Researcher: The target is a bacterial thioredoxin-like fold domain-containing protein: MHSTIVFTDNLQKDAALSKRLNAPILLVVSQEHCPFCDLLKREVLNPMALSGDYRDKVVMREILIDLGESLINFEGKSEDAAEFAHRYDVYLTPTLLFLDPHGNELSKRIVDVNTVELFYFYLTSAIDSAREKMQ

The starting design is a 94-residue minibinder: MTEEEVEELEREIEERVERNAEAIRKLSLAELLEMLAKFTRQYEGAGRNLLEKAEEEGEDAITEEERDAFITLALRYKAYSRVLMEAIIEKLAR

Folding the sequences together gives this model.
């Protein structure tokens, strides 16, 4: 059991897990130098992981786009994390993508995360919507 | 997290909750009830998971990250549940 959000460098492996669980992938596109990303993780994402409320109901993963790191994409190829994010037109962090095992967006992404007060409520609703689309 | 850091985090959370209390009170009864239920479920799940780990692996197996996540969750639950309950009571009392 993961008590905090898991960093990923292999989305093909995450996709395999998504297929096995029949659960969407929540991909948090983040940066190392991002106060709102840190706040979101501290107050929403890590508590959600600890609670286990969405265990096996969503594959929750984080990537960092400001460190020059690579990842294995949904096609099994190595790709720069920032270039991967830009192919989804993601330029702001944090951005939360709701993906199927093929990398297609299932539901509306969450972008403008400027406050965490009600965010847990909106995030859980968005996850539930994505889960319905996986059915 | 140190005791001083916990006190600072609690103050930050309380200040944010207070700034948003009026907006919370404007939510519908259904929204307030759902929100409280979600926070309550989150708190209960986290507590259960820590208890299970402590029973299976000992209390020393609980990581600093897990301790920090639970402290944060508990502080948020305490602050939000108070405002949510007050708002719910106000709507039901009428």
């Amino acid at each position: 059991m993961h008590s905090t959000i898991v960093f990923t460098d292999n989305l093909q492996k995450d996709a395999a897990l998504s297929k096995r669980l029949n659960a969407p992938i929540l991909l948090v596109v983040s940066q190392e130098h991002c106060p709102f990303c840190d706040l979101l993780k501290r107050e929403v994402l890590n508590p959600m992981a600890l609670s286990g409320d969405y265990r096996d109901k969503v594959v929750m993963r984080e990537i960092l786009i400001d460190l020059g790191e690579s990842l294995i994409n949904f096609e099994g190829k190595s790709e720069d994390a920032a270039e991967f994010a830009h192919r989804y037109d993601v330029y702001l962090t944090p951005t939360l993508l709701f993906l199927d095992p093929h990398g297609n967006e299932l539901s509306k992404r969450i972008v403008d995360v400027n406050t965490v007060e009600l965010f847990y409520f909106y995030l859980t609703s968005a996850i539930d919507s994505a889960r319905e689309k996986m059915q | 997290m140190t005791e001083e850091e916990v006190e600072e985090l609690e103050r930050e959370i309380e200040e944010r909750v207070e700034r948003n209390a009026e907006a919370i009170r404007k939510l519908s009864l259904a929204e307030l009830l759902e929100m409280l239920a979600k926070f309550t479920r989150q708190y209960e799940g986290a507590g259960r998971n820590l208890l299970e780990k402590a029973e299976e692996e000992g209390e020393d197996a609980i990581t600093e990250e897990e301790r920090d996540a639970f402290i944060t969750l508990a502080l948020r639950y305490k602050a939000y549940s108070r405002v949510l309950m007050e708002a719910i009571i106000e709507k039901l009392a009428r």

Where do they meet?

Modeller: The binder's three helices cover two neighbouring stretches of the target. One runs from charged Arg42 and Glu43 to Pro47, Leu50 and Ser51. The other includes acidic Glu117, aromatic Tyr120 and Phe121, and Asp128. All structures and binding changes here are computational predictions, not observations.

Researcher: What do the binder substitutions Q42M and N49A do in the opening round?

Modeller: Gln42 rests against target Ser51 and Tyr120, while Asn49 touches target Met1 and hydrogen-bonds to the target backbone at Leu50 and Ser51. Predicted binding is essentially unchanged, so the start remains the running best. Methionine adds contact with target Met48 and alanine loses the hydrogen bonds, effects that may cancel.

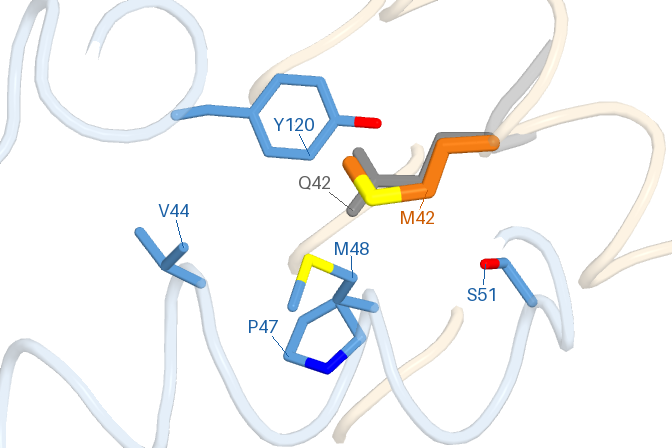
Q42M near target Met48, Ser51 and Tyr120, with the old side chain gray, the new one orange and target residues blue. Each close-up shows one of several predicted models, with close polar atoms joined by dashes; the discussion ignores those that don't recur across predictions.

Researcher: And N49Q with R76I?

Modeller: Asn49 holds that backbone, and Arg76 forms a salt bridge with target Glu43 and hydrogen-bonds to the backbone there and at target Val116. The pair scores about level and is not kept. Glutamine bonds to target Arg55 instead, and isoleucine merely touches Glu43, suggesting the arginine's bonds are dispensable.

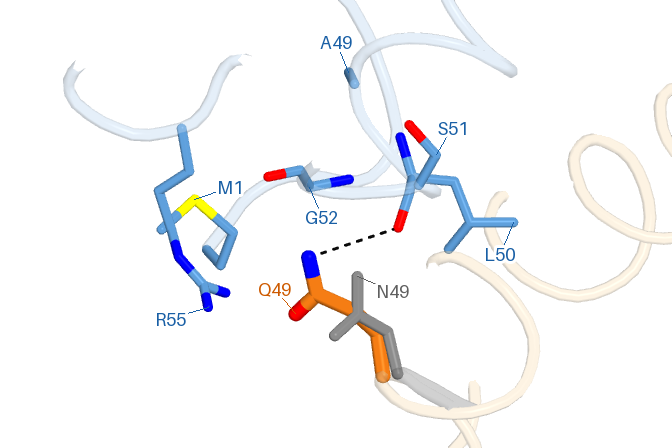
N49Q beside target Leu50, Ser51 and Arg55.

Researcher: What about E31M?

Modeller: Binder Glu31 has no lasting target contact. The calculation is indifferent, and the start stays. Methionine finds no partner either, which probably explains it.

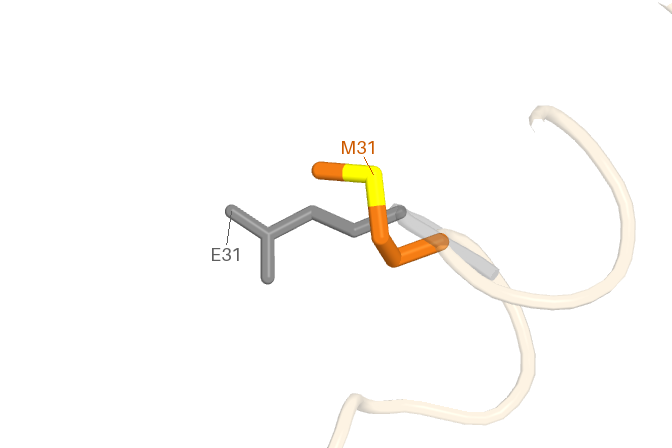
E31M, with no target residue near enough to draw.

Researcher: How do E12W and L73E fare?

Modeller: Glu12 pairs with target Arg42, and Leu73 lies against target Pro47. The calculation strongly disfavors the variant and cannot place it reliably. Burying a charge against proline could be responsible, but so could the bulky tryptophan.

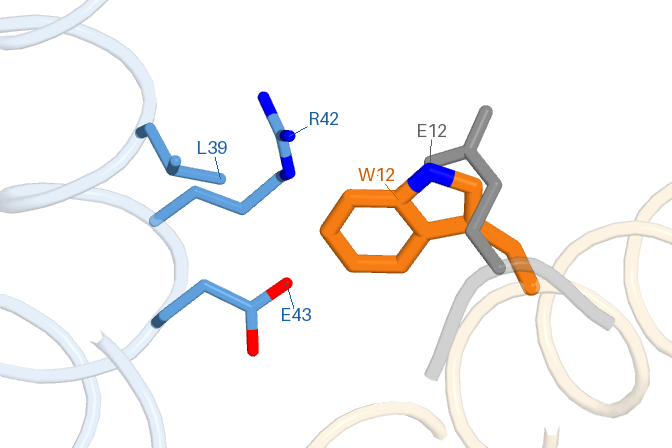
E12W near target Leu39, Arg42 and Glu43.

Researcher: What does N49D do alone?

Modeller: It replaces the amide bonded to the backbone of target Leu50 and Ser51. Predicted binding is greatly reduced, with no dependable pose. Aspartate has a similar shape, so its charge is the likely problem, perhaps repelling backbone carbonyl oxygens.

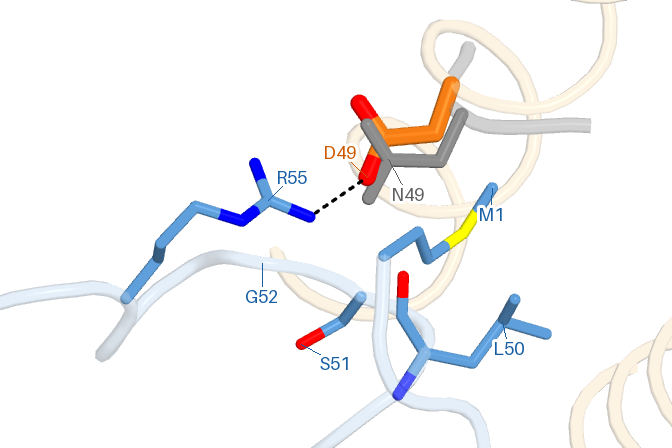
N49D beside target Leu50, Ser51 and Gly52.

Researcher: And R76A?

Modeller: This removes the arginine bonded to target Glu43 and Val116. It comes out ahead in the prediction and becomes the running best. Alanine makes no steady contact, so the contacts don't explain the gain. Possibly accommodating the long, charged arginine costs more than its bonds return.

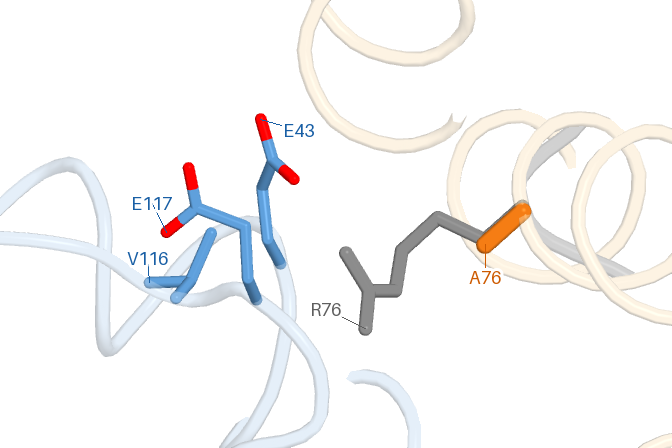
R76A near target Glu43, Val116 and Glu117.

Researcher: On that design, what does N49I do?

Modeller: Asn49 still bonds to the target backbone. The variant scores below the running best. Isoleucine touches target Met1 and Leu50 but cannot make those bonds, and the binder's own Leu50 loses its contact, so the branched side chain may fit poorly.

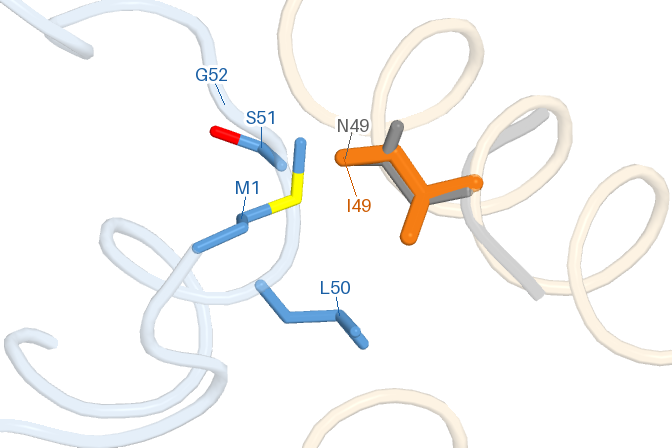
N49I beside target Met1, Leu50 and Ser51.

Researcher: What about A23E with L27Y?

Modeller: Neither Ala23, in the binder's first helix, nor Leu27, in the following loop, steadily touches the target. The pair is favored by the calculation and carried forward. The new residues make no steady contact either, leaving the gain unexplained.

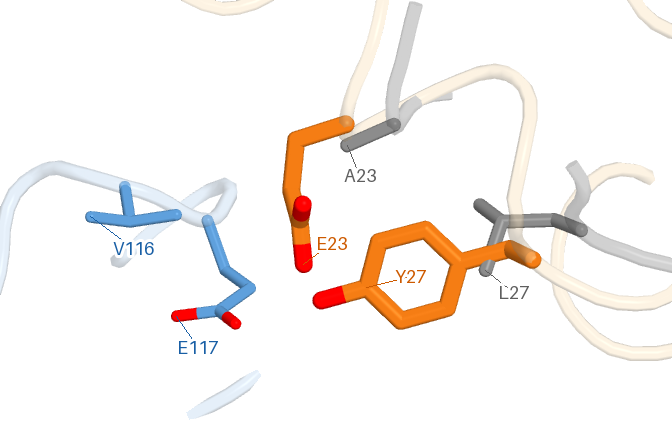
L27Y and A23E with target Val116 and Glu117.

Researcher: Next, K38H with N49I?

Modeller: Lys38 lies against target Phe121, hydrogen-bonds to Thr124 and pairs with Asp128, while binder Asn49 has its usual backbone bonds. The modelled interface deteriorates sharply, leaving no reliable placement. Shorter, mostly neutral histidine probably cannot replace lysine, though N49I is already unfavorable alone.

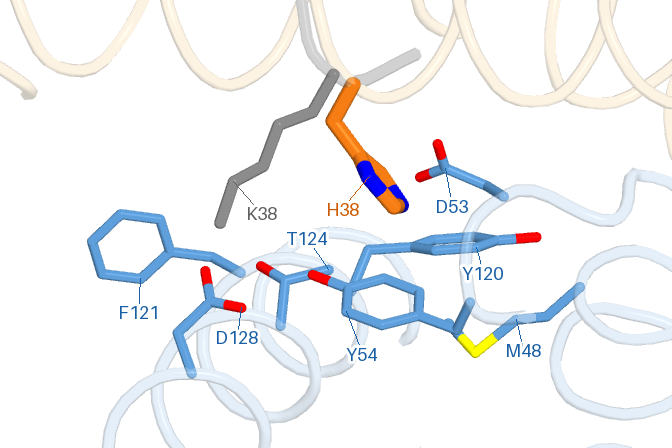
K38H near target Phe121, Thr124 and Asp128.

Researcher: And A46E with L84V?

Modeller: Ala46 sits against target Leu50 and Ser51, whereas binder Leu84 has no steady partner on the target. This variant comes out far behind in the prediction, without a trustworthy pose. Glutamate may not fit the alanine's space, although valine could also disturb the binder's helix.

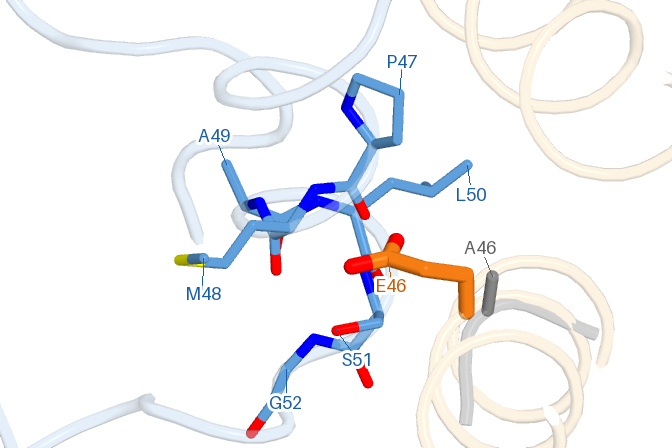
A46E, overlaid on the earlier design's pose, near target Pro47, Leu50 and Ser51.

Researcher: What happens with R16L and N49F?

Modeller: Arg16 forms a salt bridge with target Glu43, and Asn49 holds the target backbone. Predicted binding is much reduced. Leucine only grazes target Glu117, and phenylalanine leans on target Ser3 and Leu50. Nonpolar contact seems a poor exchange for the polar bonds, but the two effects cannot be separated.

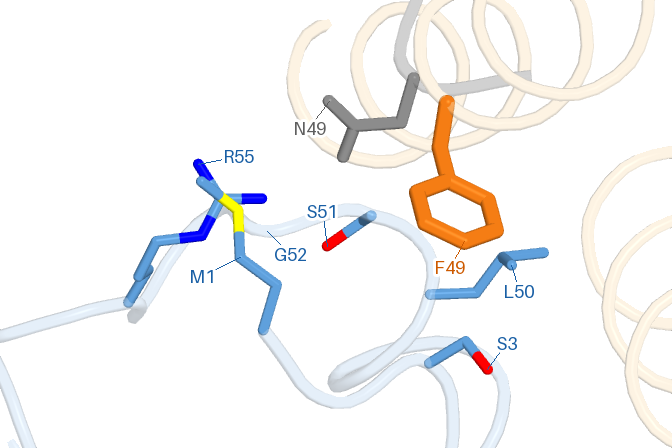
N49F beside target Ser3, Leu50 and Ser51.

Researcher: How about N20S with E66D?

Modeller: Binder Asn20 now has no steady contact, and Glu66 hydrogen-bonds to target Ser3. The modelled interface improves, and both substitutions are kept. Serine brushes target Glu117, while aspartate keeps the Ser3 bond and adds one involving backbone. Binder Glu23 also reaches target Tyr122. The shorter side chains may let the surfaces settle together.

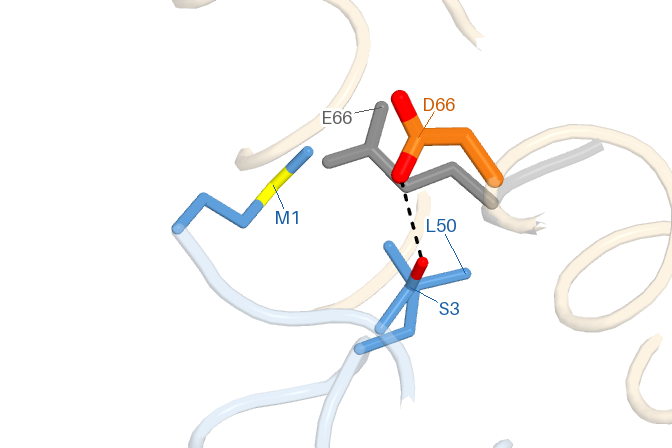
E66D near target Met1, Ser3 and Leu50.

Researcher: And Y80L?

Modeller: Tyr80 at this stage touches target Leu118 and hydrogen-bonds to its backbone. The variant scores above the running best and replaces it. Leucine meets target Phe121, while binder Val17 and Ser20 engage target Glu117, although some other polar contacts go. A smaller hydrophobic residue plausibly lets the first helix seat better.

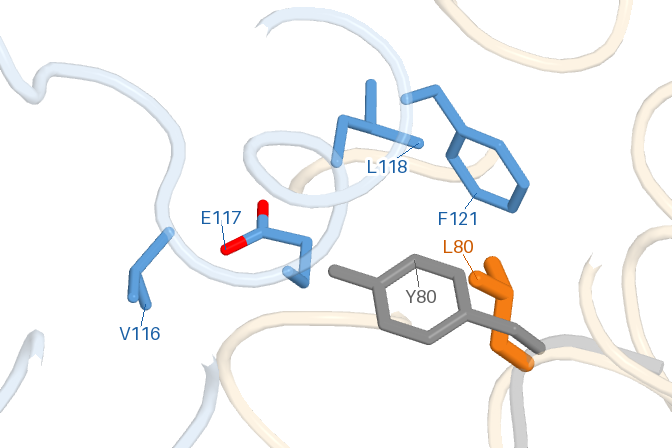
Y80L beside target Glu117, Leu118 and Phe121.

Researcher: What does a round with R16Q and M35V give?

Modeller: Arg16 now bridges target Glu43 and Glu117, and Met35 touches target Phe121. The pair is heavily disfavored by the calculation. Glutamine hydrogen-bonds to Glu43, and valine still touches Phe121, but binder Leu80 loses that ring. Losing a positive charge between two acids is a likely contributor.

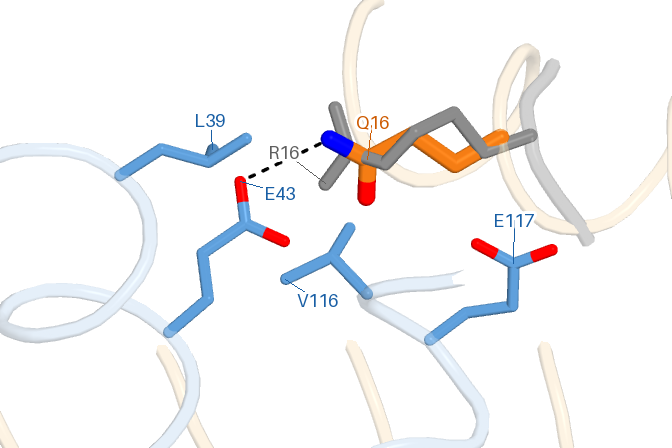
R16Q near target Glu43, Val116 and Glu117.

Researcher: What about K38F with A46G?

Modeller: Lys38 runs along target Tyr120 and Phe121 and bonds to Tyr54, Thr124 and Asp128. Binder Ala46 meets target Leu50 and Ser51. The variant scores far below the running best. Phenylalanine keeps much of the packing but none of the polar bonds, and glycine hardly reaches its neighbours. Either loss could matter, as could glycine's tendency to loosen helices.

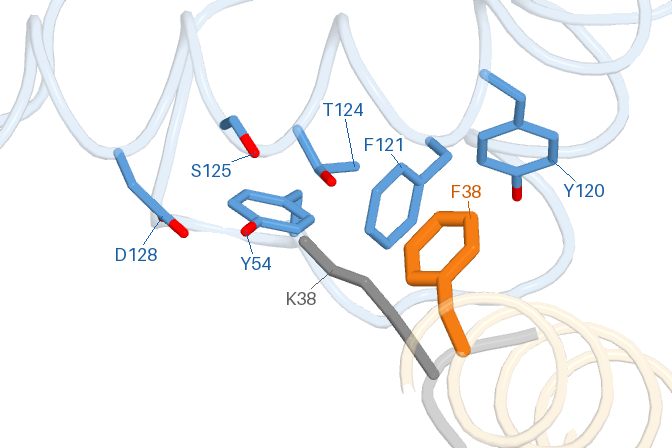
K38F among target Tyr54, Tyr120, Phe121, Thr124 and Asp128.

Researcher: And R16Y by itself?

Modeller: Arg16 has both salt bridges and touches target Val116. The modelled interface deteriorates badly. Tyrosine lies against target Glu117 but makes neither bridge. With no accompanying substitution, this is the clearest sign that the charge probably matters here.

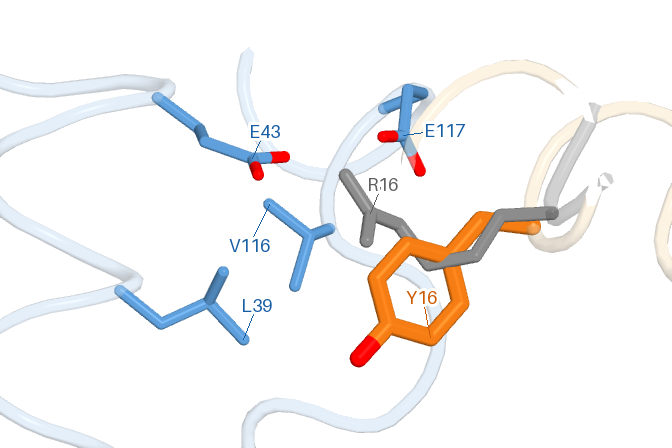
R16Y near target Glu43, Val116 and Glu117.

Researcher: How do Q42M and D66E do together?

Modeller: Gln42 touches target Ser51, Asp53 and Tyr120, and binder Asp66 hydrogen-bonds to target Ser3. The pair comes out behind in the prediction. Methionine gains target Pro47 and Met48, while glutamate touches Ser3 without bonding. That lost bond may contribute, as may the one lost between binder Lys38 and target Tyr54.

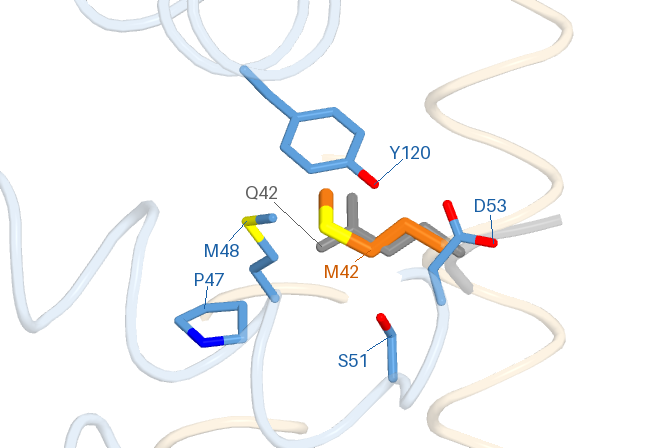
Q42M beside target Pro47, Met48, Ser51 and Tyr120.

Researcher: What about E12D with L50V?

Modeller: Glu12 now sits near the like-charged target Glu43, and binder Leu50 touches target Leu50. Predicted binding is about the same, so neither substitution is kept. Aspartate has no steady contact and valine preserves the packing, suggesting both positions tolerate shortening.

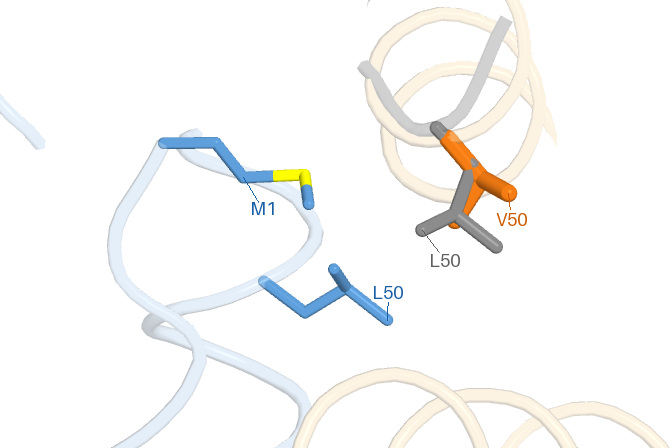
Binder L50V near target Met1 and Leu50.

Researcher: And I13K with D66V?

Modeller: Ile13 only skims target Glu43, and Asp66 bonds to target Ser3. The calculation strongly disfavors this pair. Lysine gains a salt bridge with Glu43, while valine trades the Ser3 bond for contact with target Met1. That trade, or disturbed packing around the new lysine, may outweigh the bridge.

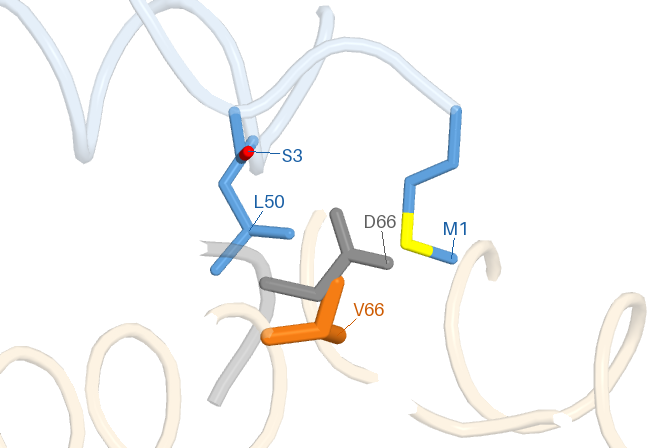
D66V near target Met1, Ser3 and Leu50.

Researcher: Which design is best overall?

Modeller: The one carrying N20S, A23E, L27Y, E66D, R76A and Y80L, which has a confidently modelled interface and far better predicted binding than the start: MTEEEVEELEREIEERVERSAEEIRKYSLAELLEMLAKFTRQYEGAGRNLLEKAEEEGEDAITEEDRDAFITLALAYKALSRVLMEAIIEKLAR

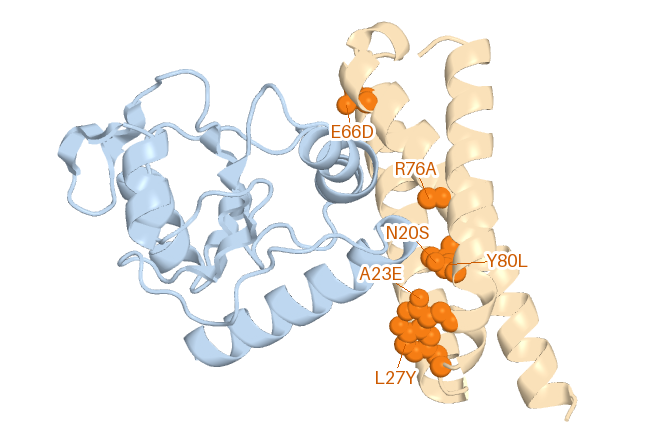
The final complex, with the target pale blue, the binder pale orange and side chains that differ from the start as orange spheres.

Researcher: So what does this target want from a binder?

Modeller: The predictions favor two well-placed positive charges: binder Arg16 between target Glu43 and Glu117, and binder Lys38 reaching across the aromatic patch to target Asp128. They also favor a neutral amide at binder position 49, facing the target backbone, and short hydrogen-bonding residues at 20 and 66, facing target Glu117 and Ser3. The evidence for 20, 38 and 66 comes only from paired substitutions.

Hydrophobic packing supports these bonds. Binder Met35, Phe39 and Leu80 gather around target Phe121, while binder Ala46, Ala69, Phe70 and Leu73 cover the target's Pro47 and Leu50 patch. Alanine at 76 and leucine at 80 score above the larger originals, despite giving up hydrogen bonds.

The calculation argues against removing the charge at 16 or putting aspartate or isoleucine at 49. Less certainly, because these come in pairs, it disfavors rings at 38, glutamate at 46 or 73, glycine at 46 and valine at 66.